Designing an antibody Fv against a Vibrionales phosphotransferase system IIA component

This site on the phosphotransferase system IIA component from Vibrionales poses a mixed chemical problem. Nonpolar strand residues lie beside charged side chains, a loop presents proline and histidine, and stretches of backbone are open to hydrogen bonding. A binder has to cover the nonpolar surface while offering partners to the polar groups it shields from water.

Target sequence: MVIQFSGGKIIVTPHEVVVRLGHDNRVTLQAQAEAITLMGKGANVMIANGSESKWSVKLDDEEQLSAIAQTLGCDLL

Starting design: VH: QVQLVQSGAEVKKPGASVKVSCKASGYTFTKFMIHWVRQAPGQGLEWMGRIIVKDAVTKYAPRLQDRVTMTRDTSTSTVYMELSSLRSEDTAVYYCARGSDPRGTPFAVWGQGTTVTVSS VL: DVVMTQSPLSLPVTLGQPASISCKSSQSVLNEVFGNQLNWFQQRPGQSPRRLIYKGSNRDSGVPDRFSGSGSGTDFTLKISRVEAEDVGVYYCMQILEWPDTFGQGTRLEIK

Predicted starting complex, target first:
């Protein structure tokens, strides 16, 4: 699953997430699926709290977060 | 160091339930998901579902969704799989396996297996 | 569901000879970033499965270099360059691109 957003793109499998930021993919963020928390209701943030890194990315709308939640099989808060 | 240790063998009658435990050690329990996979005698492997430990969010195989329940206890670092309304075809070895390892890929670590026998 | 088909289902091999196991998926398991979402497992008699290969071709730590994985997309191969007695067991491929995760039927390797 690939999700385009204003900051770049998000690539999702049931087990992993990668965010490629910018039009040149200069920044790549990675996390295991179980490290992801999705915050909707105006926040529109994907948070990763993994064993080796912590990061967050603001998305454009709740529809993008919902698509990520479906692919990962996790809740949208 | 990373280990998953499962509860002992069970013998059940049709219609009963079984609850198998999987105790984790050697890593941060709440940062990983746990999968369950079963294997009937002489048969292949069947994925049953998984639980995300941090928030207990589950996903189950559609064939088992009505009968399987996965839970966890963070105070004992233990995941449980309960299968209800048992039938003879549920006779199998039940395995737990850890989700993503630090290199980003699942199923590197497995429990020793729990034999569940369903017979009248 | 993604169907994983292995061949052969039974593989008798002479000690020291090569072995080759095929796994074919009903759809591509290649992700543009994460690569091939395919694992290989070995299950020795009476034991839990052991992961040998992840992402189609990457050998796990502690797996002998006589094991190798190749292929991409829909067609994958596990090779054992020189079969040893300890290699007896059942080998499974598994796709992890889409829920539910699915296994091949298994290939039983035996020494003839």
């Amino acid at each position: 699953m690939v999700i385009q957003f204003s900051g770049g793109k998000i690539i999702v499998t049931p087990h992993e997430v990668v965010v490629r930021l910018g039009h040149d993919n200069r920044v790549t963020l990675q996390a295991q699926a179980e490290a992801i928390t999705l915050m909707g209701k105006g926040a529109n943030v994907m948070i990763a709290n993994g064993s080796e890194s912590k990061w967050s990315v603001k998305l454009d709308d709740e529809e993008q977060l919902s698509a990520i939640a479906q692919t990962l099989g996790c809740d949208l808060l | 160091q990373v280990q998953l240790v499962q509860s002992g063998a069970e013998v059940k009658k049709p219609g009963a339930s079984v609850k198998v435990s999987c105790k984790a050690s050697g890593y941060t329990f709440t940062k990983f998901m746990i999968h369950w996979v079963r294997q009937a005698p002489g048969q292949g492997l069947e994925w049953m579902g998984r639980i995300i430990v941090k928030d207990a969010v589950t996903k189950y195989a559609p064939r088992l969704q009505d009968r399987v329940t996965m839970t966890r206890d963070t105070s004992t670092s233990t995941v449980y799989m309960e299968l209800s309304s048992l039938r003879s075809e549920d006779t199998a070895v039940y395995y737990c396996a850890r989700g993503s390892d630090p290199r980003g890929t699942p199923f590197a670590v497995w429990g020793q297996g729990t034999t569940v026998t369903v017979s009248s | 569901d993604v169907v994983m088909t292995q061949s052969p289902l039974s593989l008798p091999v002479t000690l020291g000879q090569p072995a080759s196991i095929s796994c074919k998926s009903s759809q591509s398991v290649l992700n543009e970033v994460f690569g091939n979402q395919l694992n290989w497992f070995q299950q020795r008699p009476g034991q839990s499965p052991r992961r040998l290969i992840y992402k189609g071709s990457n050998r796990d730590s502690g797996v002998p270099d006589r094991f190798s994985g190749s292929g991409s997309g829909t067609d994958f191969t596990l090779k054992i360059s020189r079969v040893e007695a300890e290699d007896v067991g059942v080998y499974y491929c598994m796709q992890i691109l889409e829920w539910p995760d699915t296994f091949g039927q298994g290939t039983r390797l035996e020494i003839k």

All structures and binding effects described here are computed predictions, and none has been measured. Numbering is sequential along each chain.

In the starting model, the heavy-chain loops gather around target Glu34 and reach the backbone of target Leu72 and Gly73. The light-chain loops cover the target from Ile11 to Val18 and form salt bridges with target Lys9 and Glu16.

1. The first candidate changes heavy-chain glycine 99 to serine, in CDR-H3. This variant is predicted to bind the target about as well as the starting design. Glycine only grazes target Glu34, whereas serine hydrogen-bonds to it, and heavy-chain Val57 settles against target Cys74 and Asp75. However, the backbones of heavy-chain Met33 and Ser100 lose their hydrogen bonds to Glu34, so gains and losses may cancel. The mutation is not kept.

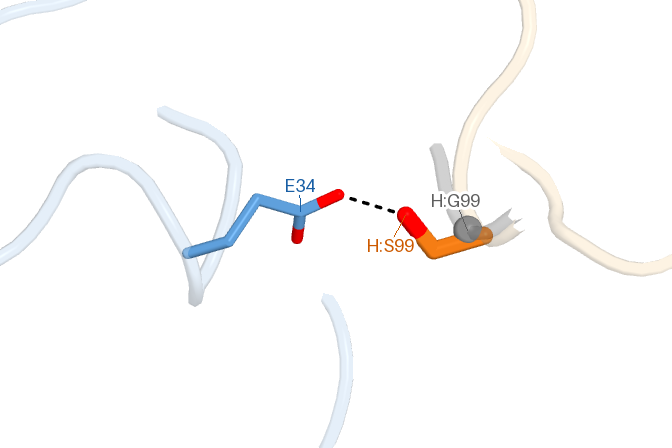
Heavy-chain glycine 99 to serine beside target Glu34, with the old residue in gray, the new in orange and the target in blue. Here and below, any dashes link polar atoms that lie close in one sampled model; only those that persist from model to model count as bonds in the text.

2. Three heavy-chain mutations come together: arginine 50 to alanine in CDR-H2, with glycine 99 to threonine and serine 100 to aspartate in CDR-H3. The prediction classes the set as strongly affinity-reducing. No reliable bound structure emerges, leaving only the old contacts as a guide. Alanine cannot reproduce the arginine's hydrogen bonds to the backbone of target Leu72 and Gly73, and aspartate would bring negative charge near target Glu34. Either could contribute, and the starting design stays.

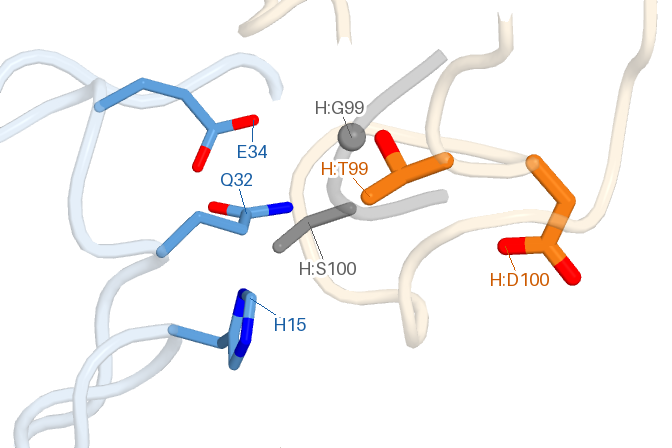
Heavy-chain serine 100 to aspartate and glycine 99 to threonine, laid onto the earlier design's pose, with target His15, Gln32 and Glu34.

3. This candidate changes light-chain phenylalanine 34 to asparagine in CDR-L1, with tryptophan 99 to proline and aspartate 101 to lysine in CDR-L3. The binder bearing them is expected to stick far worse than the best design so far, and its position on the target is uncertain. Previously, the phenylalanine covers target Ile11, Thr13 and Glu16 through Val18. The tryptophan lies against target Pro14 and His15 and hydrogen-bonds to the backbone of Thr71 and Leu72, while the aspartate bonds to His15. Losing so much aromatic surface is a plausible cause, though no mutation is isolated. All are dropped.

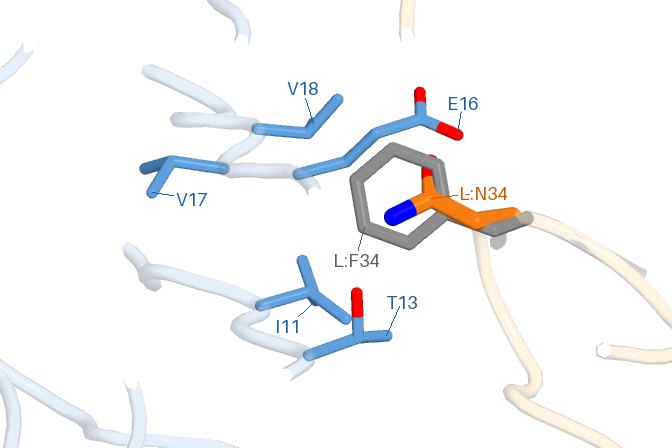
Light-chain phenylalanine 34 to asparagine, laid onto the earlier design's pose, with target Ile11, Thr13, Glu16, Val17 and Val18.

4. The mutation is heavy-chain arginine 103 to proline, in CDR-H3. This variant is predicted to bind the target better. Arginine has no lasting partner, and proline only brushes target Glu16 and Gln32. Hydrogen bonds even disappear between heavy-chain Lys54 and target Thr37, the heavy-chain Ser100 backbone and target Glu34, and light-chain Asp101 and target His15. The contacts do not explain the gain, but proline's ring restricts the backbone and may hold the loop in a suitable shape. This becomes the best design so far.

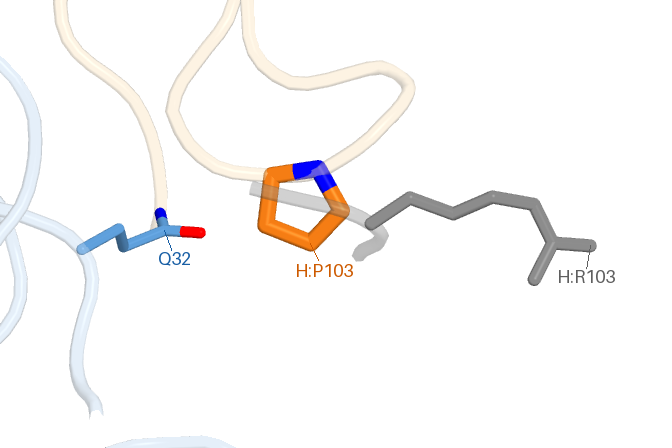
Heavy-chain arginine 103 to proline, with target Gln32.

5. The candidate changes heavy-chain histidine 35 to glutamine, in CDR-H1. Its computed classification is affinity-neutral. Both polar side chains sit at the fringe of target His15. Light-chain Asp101 regains its hydrogen bond to that histidine while light-chain Trp99 loses its bond to the backbone of target Thr71, apparently an even trade. Histidine stays.

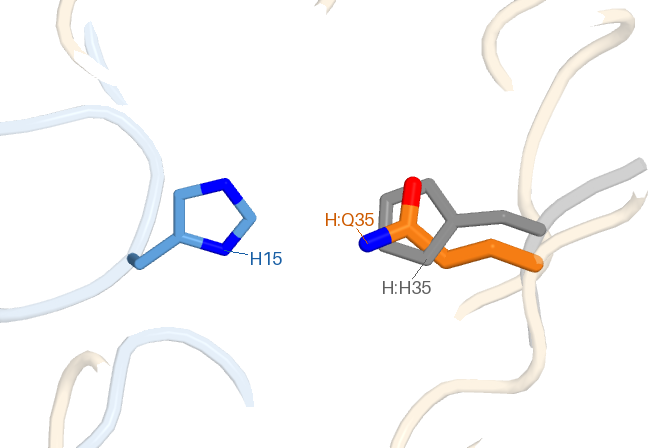
Heavy-chain histidine 35 to glutamine, with target His15.

6. Heavy-chain arginine 50 to tyrosine is combined with light-chain glutamate 98 to glutamine and aspartate 101 to asparagine. This binder is predicted to hold the target far more weakly than the best design so far, with no dependable bound arrangement. The replaced CDR-L3 acids only skim target Pro14 and His15, whereas the arginine hydrogen-bonds to the backbone of target Leu72 and Gly73. Candidate 2 also lacks this arginine, which casts suspicion on its loss without proving the point. None of the mutations is kept.

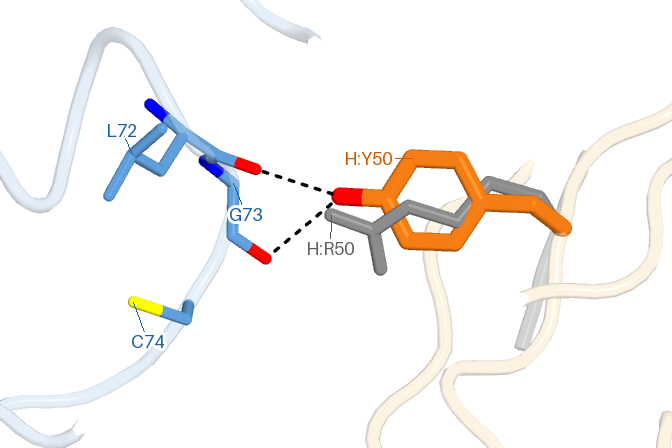
Heavy-chain arginine 50 to tyrosine, with target Leu72, Gly73 and Cys74.

7. The mutation is heavy-chain proline 103 to tyrosine. In the model, this variant binds the target worse. Proline's light contacts with target Glu16 and Gln32 give way to similarly faint ones with Glu16, Gln30 and Glu52. The heavy-chain Ser100 backbone gains a hydrogen bond to target Gln32, but light-chain Asn31 leaves target Thr13. The larger ring seems to offer too little packing to repay the loss of rigidity, and proline stays.

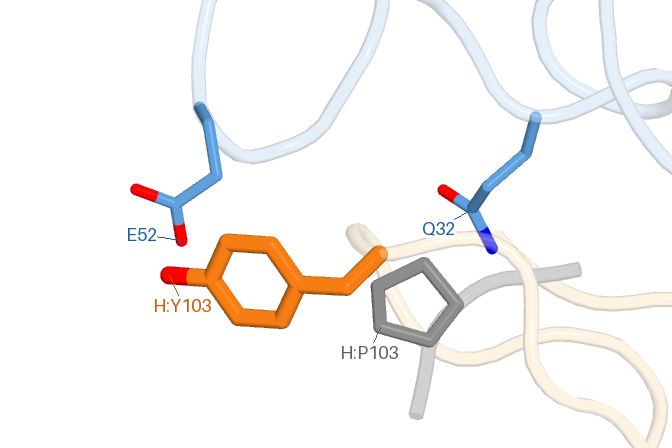
Heavy-chain proline 103 to tyrosine, with target Gln32 and Glu52.

8. The candidate changes heavy-chain lysine 54 to arginine, in CDR-H2. It is predicted to be affinity-neutral. Lysine hydrogen-bonds to the backbone of target Glu34 and Ile36 and rests against Glu34. Arginine extends the backbone bonding to target Ala35 but gives up that packing. Either positively charged donor appears to suit this stretch, and the mutation is not adopted here.

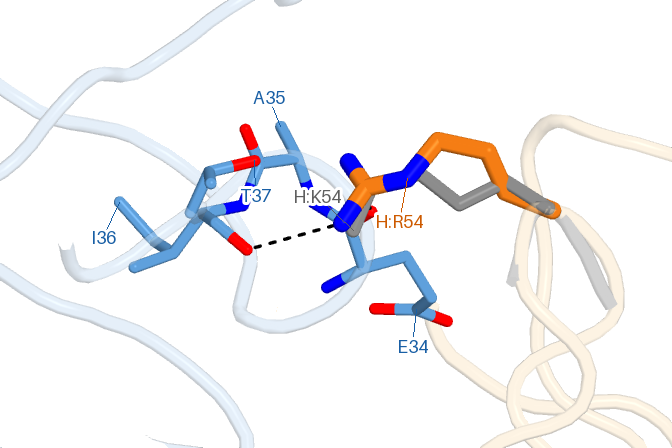
Heavy-chain lysine 54 to arginine, with target Glu34, Ala35, Ile36 and Thr37.

9. The mutation is light-chain isoleucine 96 to valine, in CDR-L3. The binder bearing it is expected to stick about as well as the best design so far. Valine is one carbon smaller, yet still meets target His15 and adds a hydrogen bond to it through its own backbone. That bond brings no evident advantage, so the design is left as it is.

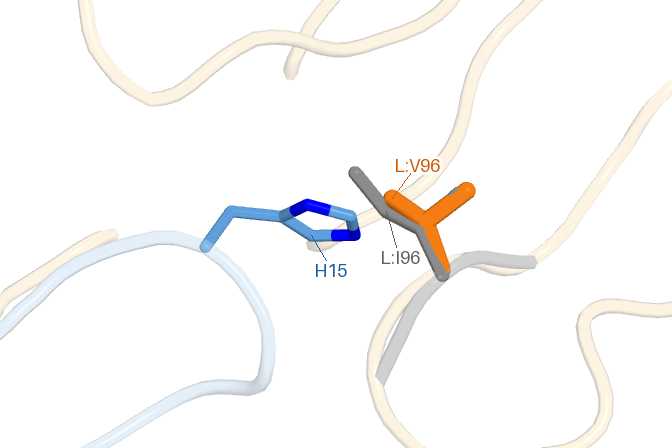
Light-chain isoleucine 96 to valine, with target His15.

10. This candidate joins heavy-chain lysine 31 to glutamate, in CDR-H1, with heavy-chain lysine 54 to arginine and light-chain isoleucine 96 to valine. The variant is predicted to bind the target better. Heavy-chain Lys31 contacts target Ser51 and bonds through its backbone to target Gln32, whereas glutamate only grazes target Glu34 and Ser51. Heavy-chain Arg54 hydrogen-bonds to the target backbone from Glu34 to Ile36, and now also lies against Ala35 and bonds to Thr37. Light-chain Val96 again adds its backbone bond to target His15, while light-chain Trp99 loses its packing there. The arginine and valine are each neutral alone, so the gain may come from the glutamate or from the combination. All three are carried forward.

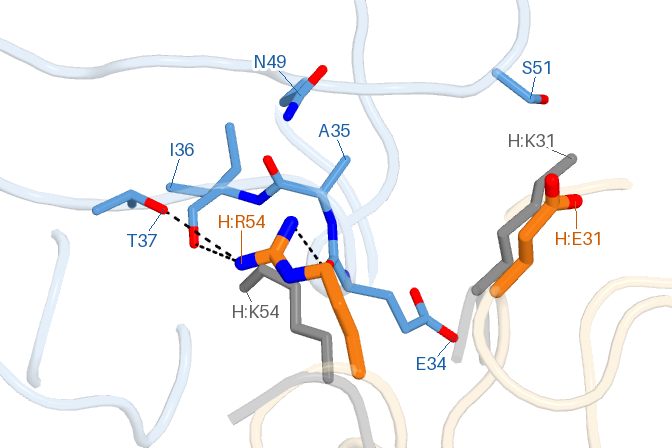
Heavy-chain lysine 54 to arginine and lysine 31 to glutamate, with target Glu34 through Thr37, Asn49 and Ser51.

11. The mutation is light-chain tryptophan 99 to histidine. The prediction classes it as strongly affinity-reducing. Tryptophan spans target Pro14 and Leu72 and hydrogen-bonds to the backbone of Thr71 and Leu72. Histidine keeps only the Pro14 contact, and new packing between light-chain Val33 and target Val18 does not compensate. The smaller ring probably cannot bridge these separate target segments. Tryptophan stays.

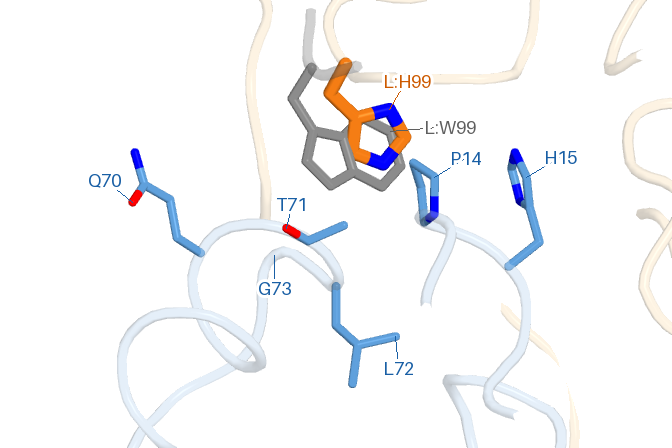
Light-chain tryptophan 99 to histidine, with target Pro14, His15 and Gln70 through Gly73.

12. The candidate changes heavy-chain glycine 104 to leucine, in CDR-H3. This binder is expected to stick far worse than the best design so far. Glycine's backbone hydrogen bond to target Gln32 is replaced by leucine pressing against target Glu16 and Gln32. Heavy-chain Arg54 also loses its bond to target Thr37, as does light-chain Val96 to target His15. Added bulk may crowd this polar patch or disfavor a loop shape that glycine allows. Glycine stays.

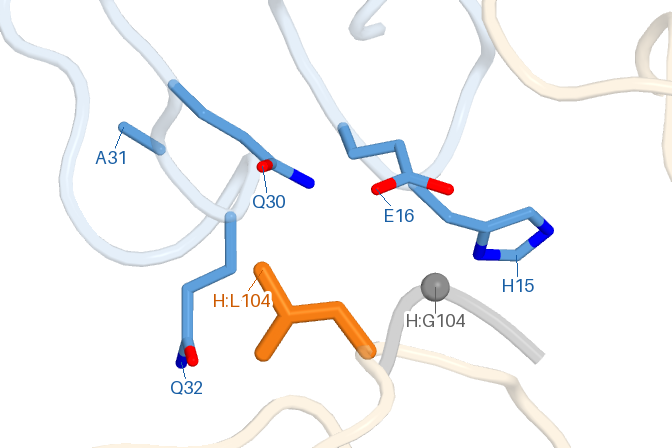
Heavy-chain glycine 104 to leucine, with target His15, Glu16, Gln30, Ala31 and Gln32.

13. Heavy-chain threonine 30 to leucine, in CDR-H1, accompanies two heavy-chain reversions, arginine 54 to lysine and proline 103 to arginine. The variant is predicted to bind far worse and cannot be placed reliably on the target. The threonine has no persistent contact to lose, but the other mutations remove the arginine along target Glu34 to Thr37 and the proline near target Glu16 and Gln32. A looser CDR-H3 and altered hydrogen bonding may compound each other, though their shares are unknown. The set is dropped.

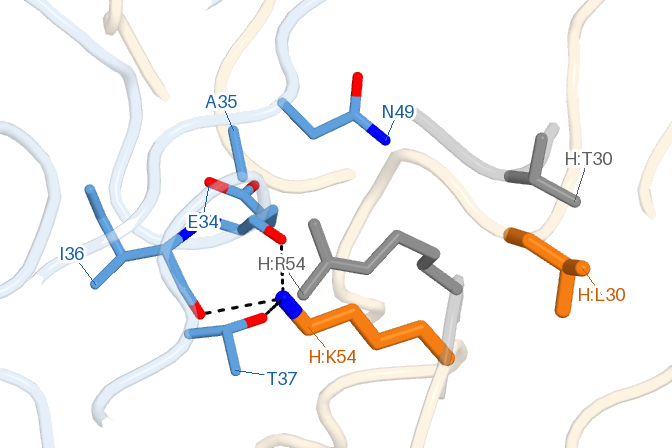
Heavy-chain arginine 54 to lysine and threonine 30 to leucine, with target Glu34 through Thr37 and Asn49.

14. The mutation is light-chain aspartate 101 to histidine. Its computed classification is affinity-enhancing. By now the aspartate has no stable target partner, whereas histidine nestles against target Pro14 and His15. Heavy-chain Pro103 also closes against target Gln32. A ring that fits against other rings plausibly serves better than an unpaired carboxylate, which is costly to shield from water. This becomes the best design so far.

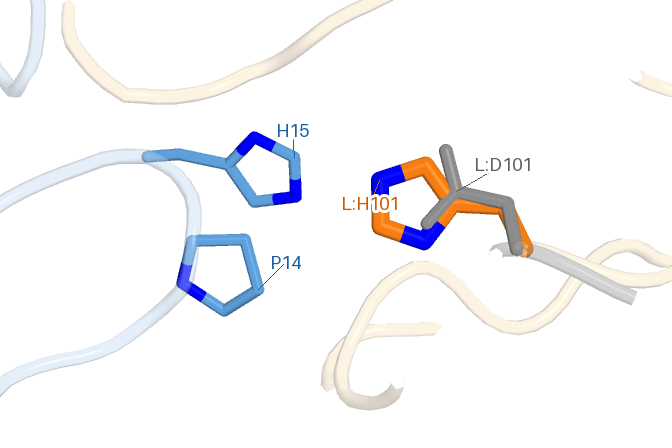
Light-chain aspartate 101 to histidine, with target Pro14 and His15.

15. The candidate changes heavy-chain proline 106 to asparagine, in CDR-H3. The binder bearing it is predicted to stick worse than the best design so far. Both residues lie against target His15, and light-chain His101 gains a hydrogen bond there. However, target Gln32 loses its hydrogen bond with heavy-chain Ser100 and its packing with heavy-chain Pro103. This suggests that the proline helps position the rest of its loop, and it is retained.

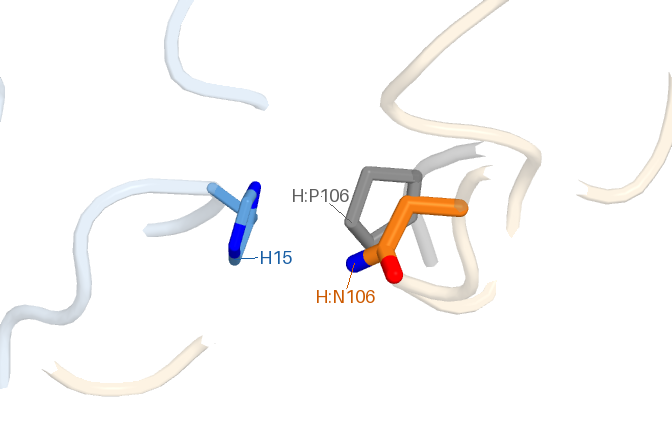
Heavy-chain proline 106 to asparagine, with target His15.

16. The mutation is heavy-chain proline 103 to arginine, this time alone. In the model, this variant binds the target worse. Proline's close fit with target Gln32 is exchanged for a glancing contact with target Glu16, and no salt bridge forms. Together with candidates 4 and 7, this points to a preference for a compact, rigid residue. Proline stays.

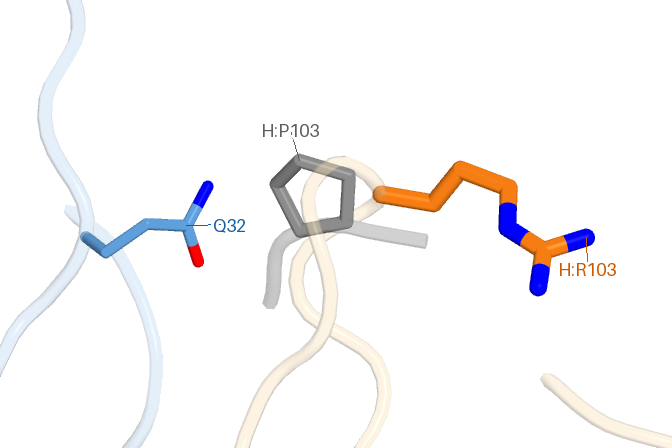
Heavy-chain proline 103 to arginine, with target Gln32.

17. This candidate combines heavy-chain glycine 104 to arginine, light-chain lysine 55 to arginine in CDR-L2, and light-chain tryptophan 99 to leucine. The set is predicted to be affinity-reducing. Where glycine only skims the target, heavy-chain Arg104 meets target Gln32 and forms a salt bridge with Glu34. Light-chain Arg55 preserves the salt bridge to target Glu16, and light-chain Glu32 gains one with target Arg20. However, light-chain Leu99 keeps only target Pro14, giving up Thr71 through Gly73, and heavy-chain Arg54 loses its bonds to the target backbone from Glu34 to Ile36. The new charge pairs apparently do not repay these losses, though no single mutation can be blamed. None is kept.

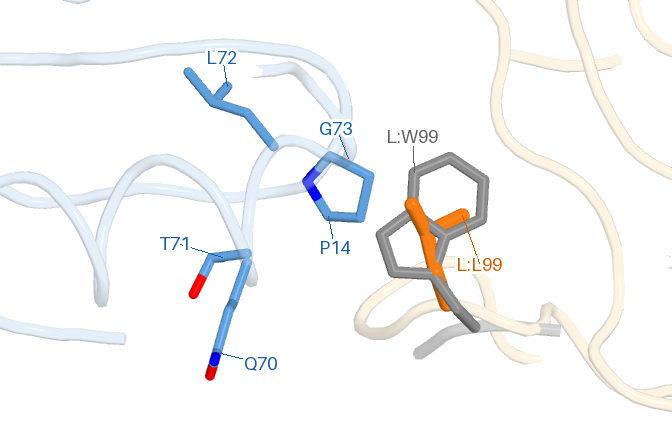
Light-chain tryptophan 99 to leucine, with target Pro14 and Gln70 through Gly73.

The best design overall is candidate 14, which has a confidently modelled interface and is predicted to bind far better than the start. It carries heavy-chain lysine 31 to glutamate, lysine 54 to arginine and arginine 103 to proline, with light-chain isoleucine 96 to valine and aspartate 101 to histidine.

Final design: VH: QVQLVQSGAEVKKPGASVKVSCKASGYTFTEFMIHWVRQAPGQGLEWMGRIIVRDAVTKYAPRLQDRVTMTRDTSTSTVYMELSSLRSEDTAVYYCARGSDPPGTPFAVWGQGTTVTVSS VL: DVVMTQSPLSLPVTLGQPASISCKSSQSVLNEVFGNQLNWFQQRPGQSPRRLIYKGSNRDSGVPDRFSGSGSGTDFTLKISRVEAEDVGVYYCMQVLEWPHTFGQGTRLEIK

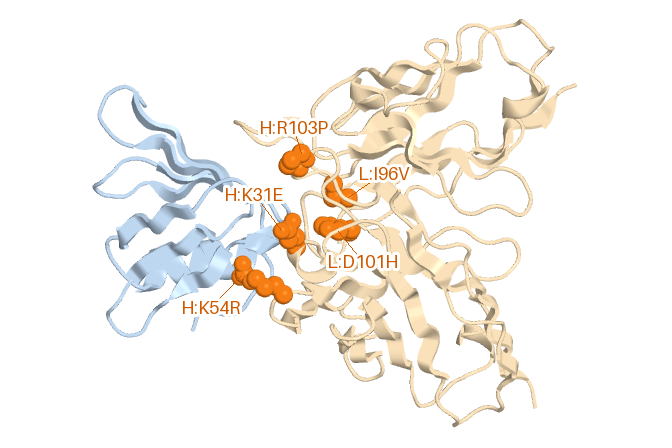
The whole final complex, with the target in pale blue, the binder in pale orange and the side chains that differ from the start as orange spheres.

Against this target, the predictions favor rings around its Pro14 and His15: light-chain Trp99, large enough to reach target Thr71 through Gly73 as well, light-chain His101 and heavy-chain Pro106. Either valine or isoleucine fits at light-chain position 96. Near target Gln32, they favor a compact CDR-H3 with heavy-chain Pro103 and Gly104.

The favored models also place long, positive hydrogen-bond donors against exposed target backbone, with heavy-chain Arg54 at Glu34 through Ile36 and heavy-chain Arg50 at Leu72 and Gly73. Aromatic light-chain Phe34 covers the strand surface, while light-chain Glu32 and Lys55 pair with target Lys9 and Glu16. Support for heavy-chain Glu31 and Arg50 and light-chain Phe34 is less direct, because these positions change only in combinations.

The predictions argue against shrinking the light-chain tryptophan, adding bulk at heavy-chain position 104 or replacing the prolines at heavy-chain positions 103 and 106. They also give little reward for a new hydrogen bond or salt bridge that comes at the expense of existing contacts.